# Reading the interface of a phosphoheptose isomerase minibinder

The target is bacterial phosphoheptose isomerase.

Target sequence: MQIVIDLDGTICREMRQFSRPLAEPIPGAVETVNELYDRGDTIIIYSARTWAEYEVTVDWLRRHGVKYHQLMLGKPVGDLWIDDRSVNPRDMGWDGIRKQLIDTKQ

Starting binder sequence: GLRVKTLDEAIIKIARAFDAEVADPASGMTDDQAGDLDIVYVKAFAQAQEDGIAVEKVSRAELRRRIRALPGDKYERFFDRLYAAISQ

Predicted starting complex, target first:
Amino acid sequence: MQIVIDLDGTICREMRQFSRPLAEPIPGAVETVNELYDRGDTIIIYSARTWAEYEVTVDWLRRHGVKYHQLMLGKPVGDLWIDDRSVNPRDMGWDGIRKQLIDTKQ
Amino acid sequence: GLRVKTLDEAIIKIARAFDAEVADPASGMTDDQAGDLDIVYVKAFAQAQEDGIAVEKVSRAELRRRIRALPGDKYERFFDRLYAAISQ
């Protein structure tokens, strides 16, 4: 499956730009993303960070062992996303995402 | 010289220095200025690594030159404090 995943506030804690290298992963996020990757899903990280932050972003992903196929920067900053193919980690949590996408398919 | 051996260490040390600088009311640095300066410092170390130069050998003069290339001159007044923070 091709899965498009946000970065700030989704995989890692939301931080001011200059503090982003120090962001902690959100509990369960990296493990779940990597399990999806390891089972053969295509992982695209799609972030509102600008391309000026490429090195910081790649460094963070590498230091925390995030597996991905593509990093796309420059996503529009939006207050609300309306989409028929979406889940919200703030509502479901990474435990719920894991149950829906991984544990149900065992 | 700088006390970093890898790009990872440089990126972390830079972030900590800017975090401390913005938190200090005496500094006068805004979040936007910190963001602009953070990128300049990270790009300098990333370019050194791409060029096969040890990140610890990025010179003070090179960092100052990059800051002077930013629009306006309001960023240079932060240089000495920030360079000191990432040097030791």

However plausible they seem, the structures and binding effects described here are computed predictions, not measurements.

## Step 1: D19F

What happens when D19F puts an aromatic ring on the binder's first helix?

Prediction: Computed binding goes down sharply. Binder D19 hydrogen-bonds to target S19, which a phenylalanine side chain cannot do. That loss may matter, though the variant has no reliable pose to inspect. The starting sequence remains the best design so far.

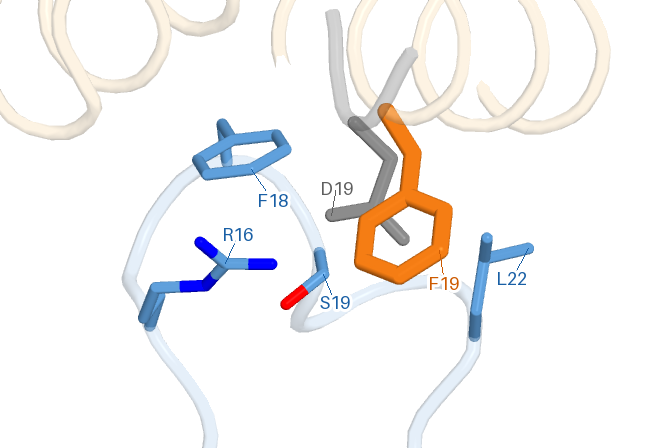
D19F beside target R16, F18, S19 and L22, with the old side chain gray, the new one orange and target residues blue. In every panel, a dashed line is a polar contact in that particular model; the discussion ignores those that don't recur across predictions.

## Step 2: A15L and V22I

How does the binder respond to two larger hydrophobic side chains, A15L and V22I?

Prediction: The pair is predicted to weaken binding greatly and is dropped. Binder A15 rests against target P21 and L22, and binder V22 against target F18. Crowding is possible at either site, but the new contacts are uncertain.

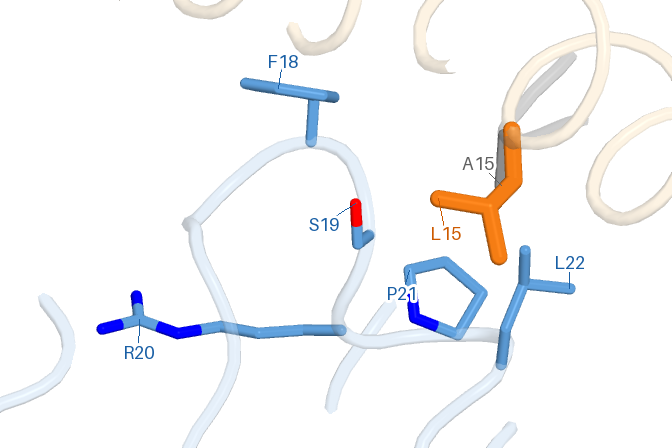
A15L, overlaid on the earlier pose, near target S19, P21 and L22.

## Step 3: I12W and D38N

What if I12W adds bulk to the binder's first helix while D38N removes a charge from its second?

Prediction: Predicted affinity decreases, and neither edit is kept. Binder I12 lies against target P21, L22 and R63, while binder D38 touches target F18. Tryptophan may fit less well than isoleucine, but the variant cannot be placed reliably and either edit could be responsible.

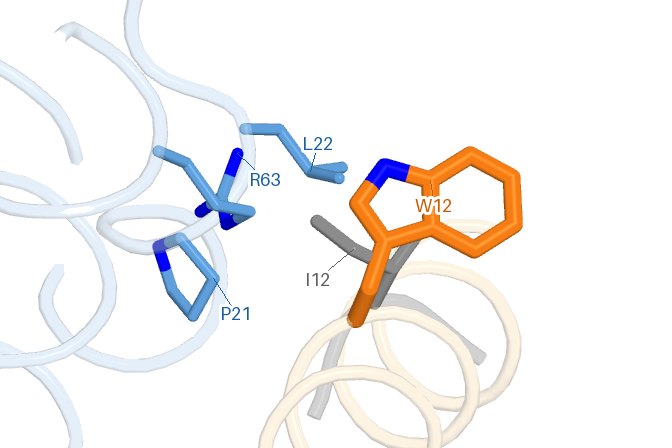
I12W with target P21, L22 and R63.

## Step 4: I12M and A34G

What does the added flexibility of I12M and A34G do?

Prediction: Computed binding falls steeply, so both are discarded. Methionine replaces a branched side chain beside target P21, L22 and R63, and glycine removes the methyl group touching target F18. Looser packing or a less stable second helix could explain this, although the bound arrangement is unclear.

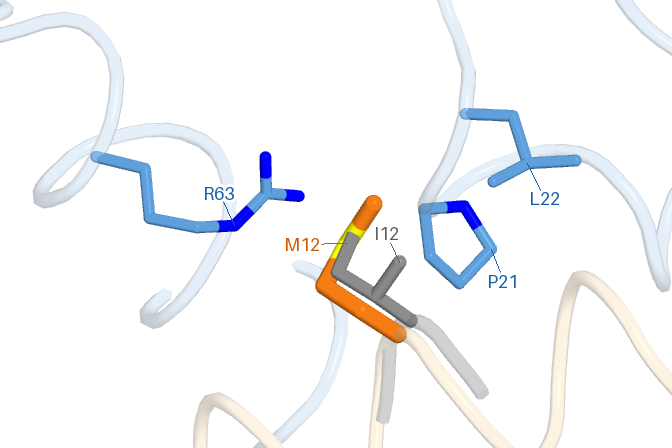
I12M beside target P21, L22 and R63.

## Step 5: D8I and A46G

How does the binder fare when D8I removes an acid and A46G removes a methyl group?

Prediction: Predicted affinity decreases greatly, and the pair is set aside. Binder D8 sits near the like-charged target D59, but also forms a salt bridge with target R62 and touches R63. Isoleucine cannot keep that bridge, and glycine lacks the side chain that meets target E55. No dependable pose emerges, and either loss could matter.

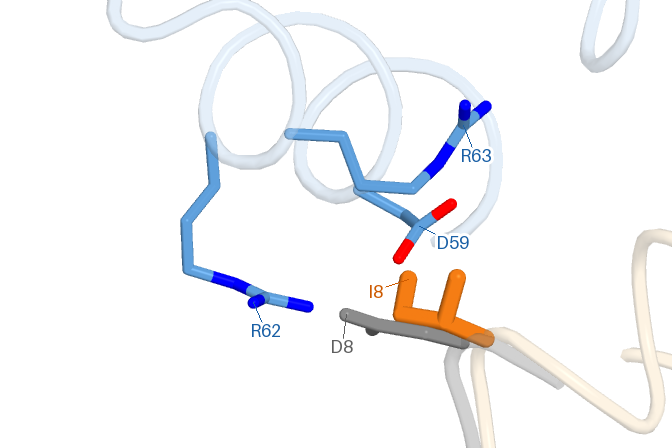
D8I, overlaid on the earlier pose, with target D59, R62 and R63.

## Step 6: A46N

What follows when A46N alone puts a polar amide on the binder's second helix?

Prediction: This edit is predicted to weaken binding severely and is not kept. Binder A46 sits against target E55. Asparagine is larger and less suited to helices, either of which may hurt, though its own contacts cannot be assigned.

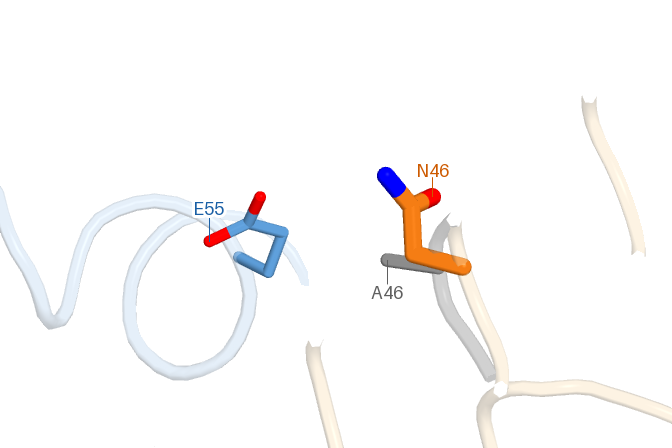
A46N next to target E55.

## Step 7: F18I and V22A

What comes of shrinking two binder side chains with F18I and V22A?

Prediction: Computed binding goes down, leaving the starting design in place. Both positions still touch target F18. Elsewhere, binder V42 gains contact with target E55, but binder I12 loses target P21 and binder G35 loses its backbone hydrogen bond to target Q17. The smaller side chains may let the binder shift.

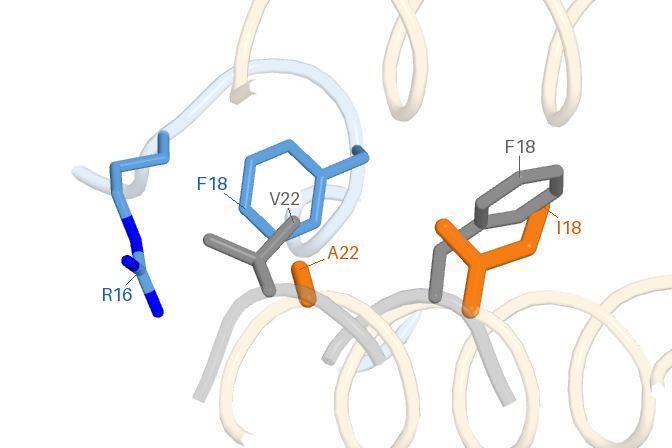
V22A and F18I with target R16 and F18.

## Step 8: F18L and E50R

What if the binder combines F18L with a charge reversal on its second helix, E50R?

Prediction: Predicted affinity increases, making this the best design so far. Binder L18 preserves the contact with target F18. Binder E50 has no steady partner, whereas R50 forms a salt bridge with target E55. That attraction is a plausible contributor, but neither edit is tested alone. Both carry forward.

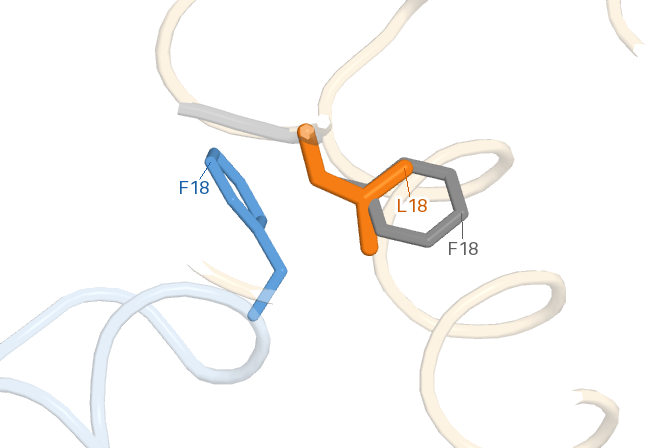
Binder F18L beside target F18.

## Step 9: I11F and I39W

How do the aromatic replacements I11F and I39W affect this design?

Prediction: Computed binding drops far below the best design so far, and both edits are dropped. Binder I11 nestles against target P21 and D59, and binder I39 against target A52. The rings may be too large, though there is no trustworthy pose to confirm it.

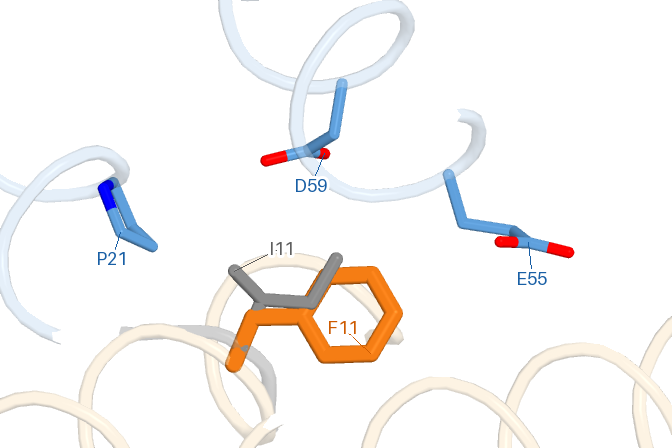
I11F, overlaid on the earlier pose, near target P21, E55 and D59.

## Step 10: I12E and R50Y

What happens when I12E adds a negative charge and R50Y removes a positive one?

Prediction: Together they are predicted to weaken binding greatly, so neither stays. Glutamate brings charge to the nonpolar patch at target P21 and L22, while tyrosine cannot form the salt bridge to target E55. Both are likely costs, although the variant's placement is uncertain.

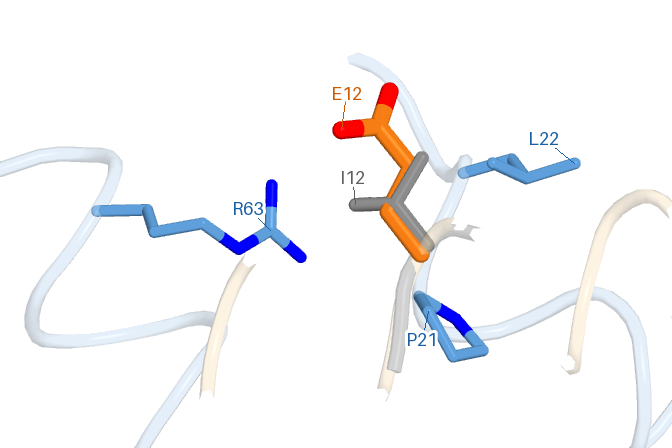
I12E, overlaid on the earlier pose, with target P21, L22 and R63.

## Step 11: I12A and K43R

What is the effect of pairing I12A with the charge-preserving K43R?

Prediction: Predicted affinity decreases sharply, and the pair is rejected. Alanine probably cannot cover target P21, L22 and R63 as isoleucine does. Binder K43 touches target A52 and forms a salt bridge with target E55. Whether arginine does the same is unresolved, and neither edit can be singled out.

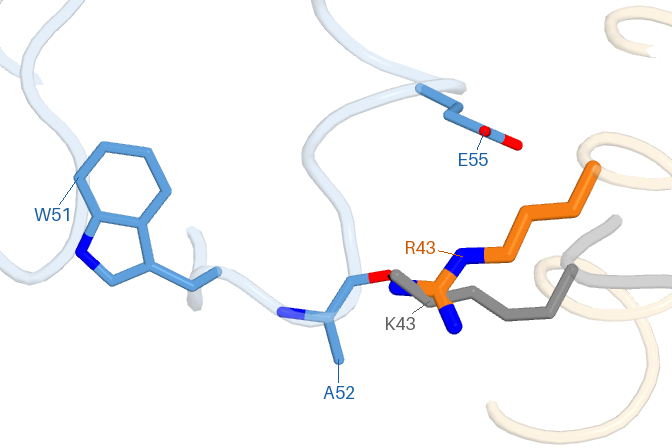
K43R near target W51, A52 and E55.

## Step 12: I12K

What does I12K do on its own?

Prediction: Computed binding goes down, so I12 stays. Lysine still lies along target L22 and R63, but loses P21 and brings its positive charge close to that of R63. Binder D19 gains contact with target F18, while binder K43 loses its packing against target E55. Poorer packing and repulsion probably outweigh the gain.

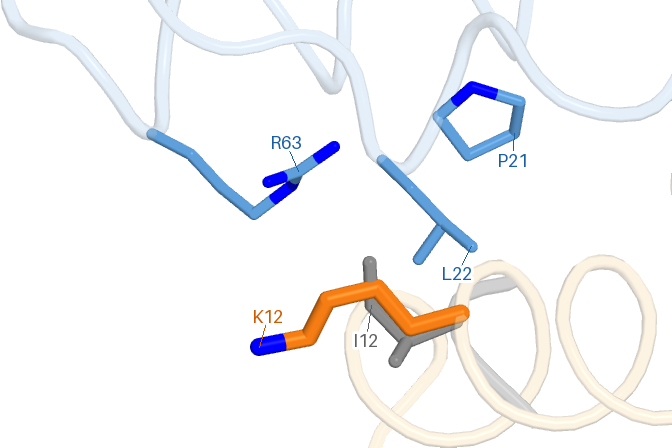
I12K beside target P21, L22 and R63.

## Step 13: A34W and I39W

How does the binder fare with two tryptophans on its second helix, A34W and I39W?

Prediction: Predicted affinity falls heavily, and both are discarded. Binder A34 and I39 meet target F18 and A52, respectively. No convincing complex emerges with the tryptophans, perhaps because one or both lack room.

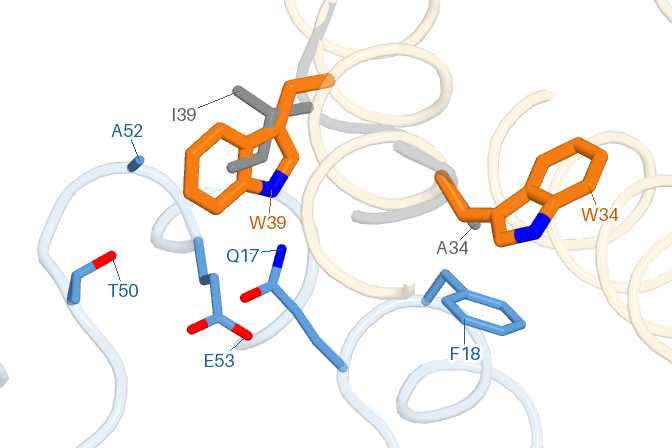
I39W and A34W among target Q17, F18, T50, A52 and E53.

## Step 14: D19E

What changes when D19E lengthens a binder acid by one carbon?

Prediction: The edit is predicted to strengthen binding and joins the best design so far. Binder E19 keeps the hydrogen bond to target S19 and adds packing against target F18, S19 and L22. The extra methylene seems to supply contact surface while preserving the polar interaction.

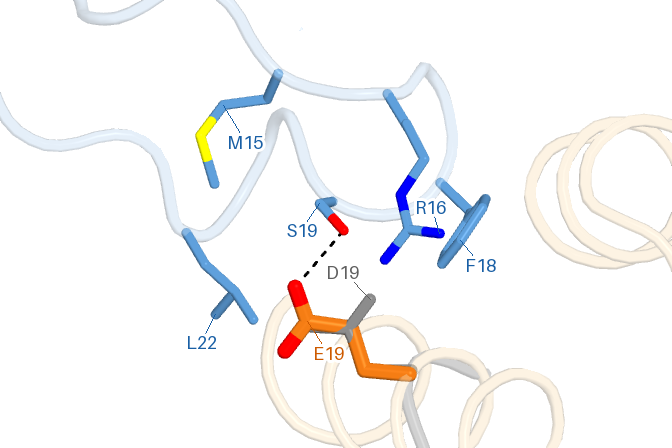
D19E with target F18, S19 and L22.

## Step 15: A15M and E19Q

What if A15M extends the binder's alanine while E19Q neutralizes that glutamate?

Prediction: Computed binding goes down steeply, so A15 and E19 remain. The new contacts are unknown. Glutamine could in principle still hydrogen-bond to target S19, and methionine may crowd target P21 and L22, but the pair does not separate bulk from charge.

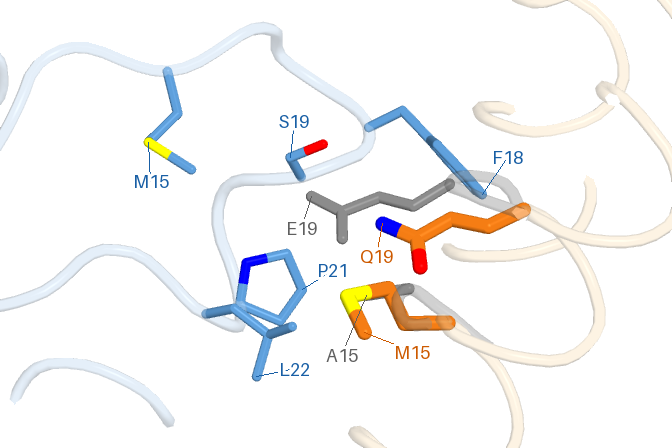
E19Q and A15M near target F18, S19, P21 and L22.

## Step 16: D8S and I86L

How do D8S on the binder's first helix and I86L on its fourth play out?

Prediction: Predicted affinity increases greatly, and both edits carry forward. Binder S8 hydrogen-bonds to target D59 and R62, giving up aspartate's salt bridge to R62 and contact with R63. Relief from repulsion by target D59 probably helps. Binder position 86 has no steady target contact before or after, though a contribution from I86L cannot be excluded.

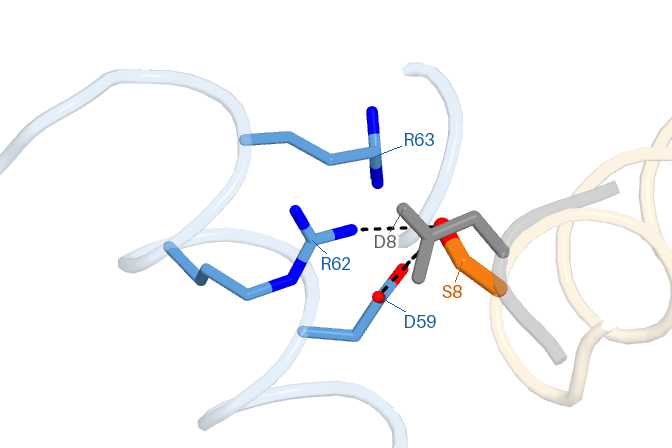
D8S with target D59, R62 and R63.

## Step 17: A15W and I39Y

What results from placing rings on both contacting helices with A15W and I39Y?

Prediction: The pair is predicted to weaken binding markedly, leaving it far behind the best design so far. Tryptophan may overfill the space by target P21 and L22, and tyrosine the space by target A52, but the variant has no reliable bound position.

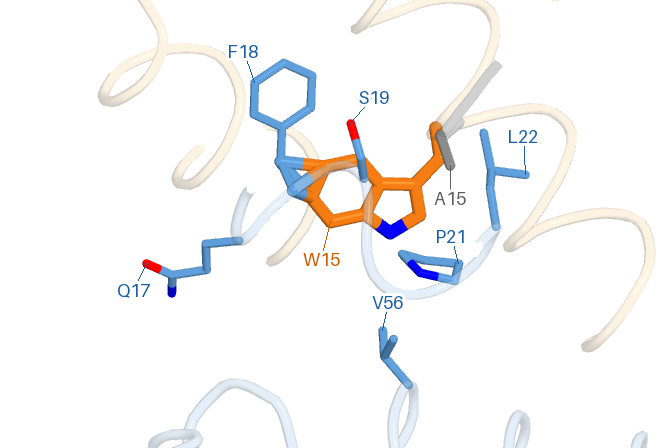
A15W near target F18, S19, P21 and L22.

## What this target wants from a binder

The best design overall carries D8S, F18L, D19E, E50R and I86L. Its interface is modelled confidently, and its predicted binding is far stronger than that of the start.

Final binder sequence: GLRVKTLSEAIIKIARALEAEVADPASGMTDDQAGDLDIVYVKAFAQAQRDGIAVEKVSRAELRRRIRALPGDKYERFFDRLYAALSQ

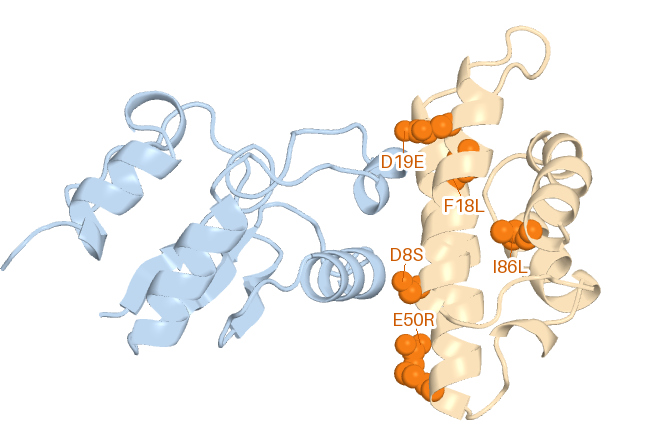
The final complex, with the target pale blue, the binder pale orange and side chains that differ from the start as orange spheres.

On the binder's first helix, the predictions favor aliphatic side chains around target P21 and L22: isoleucine at 11 and 12, and a small alanine at 15. Binder L18 and V22 cover target F18. Polar residues complete this face, with a neutral serine at 8 between target D59 and R62, and a glutamate at 19 reaching target S19.

On the second helix, the favored design keeps small A34 and A46, I39 against target A52, and positive K43 and R50 beside target E55. It also retains binder D31's salt bridge to target R16 and binder G35's backbone hydrogen bond to target Q17.

The predictions disfavor lysine at binder position 12, phenylalanine at 19 and asparagine at 46. They also argue against other replacements tried at 12, extra bulk at 15 and aromatic rings at 39, although that evidence comes only from paired edits.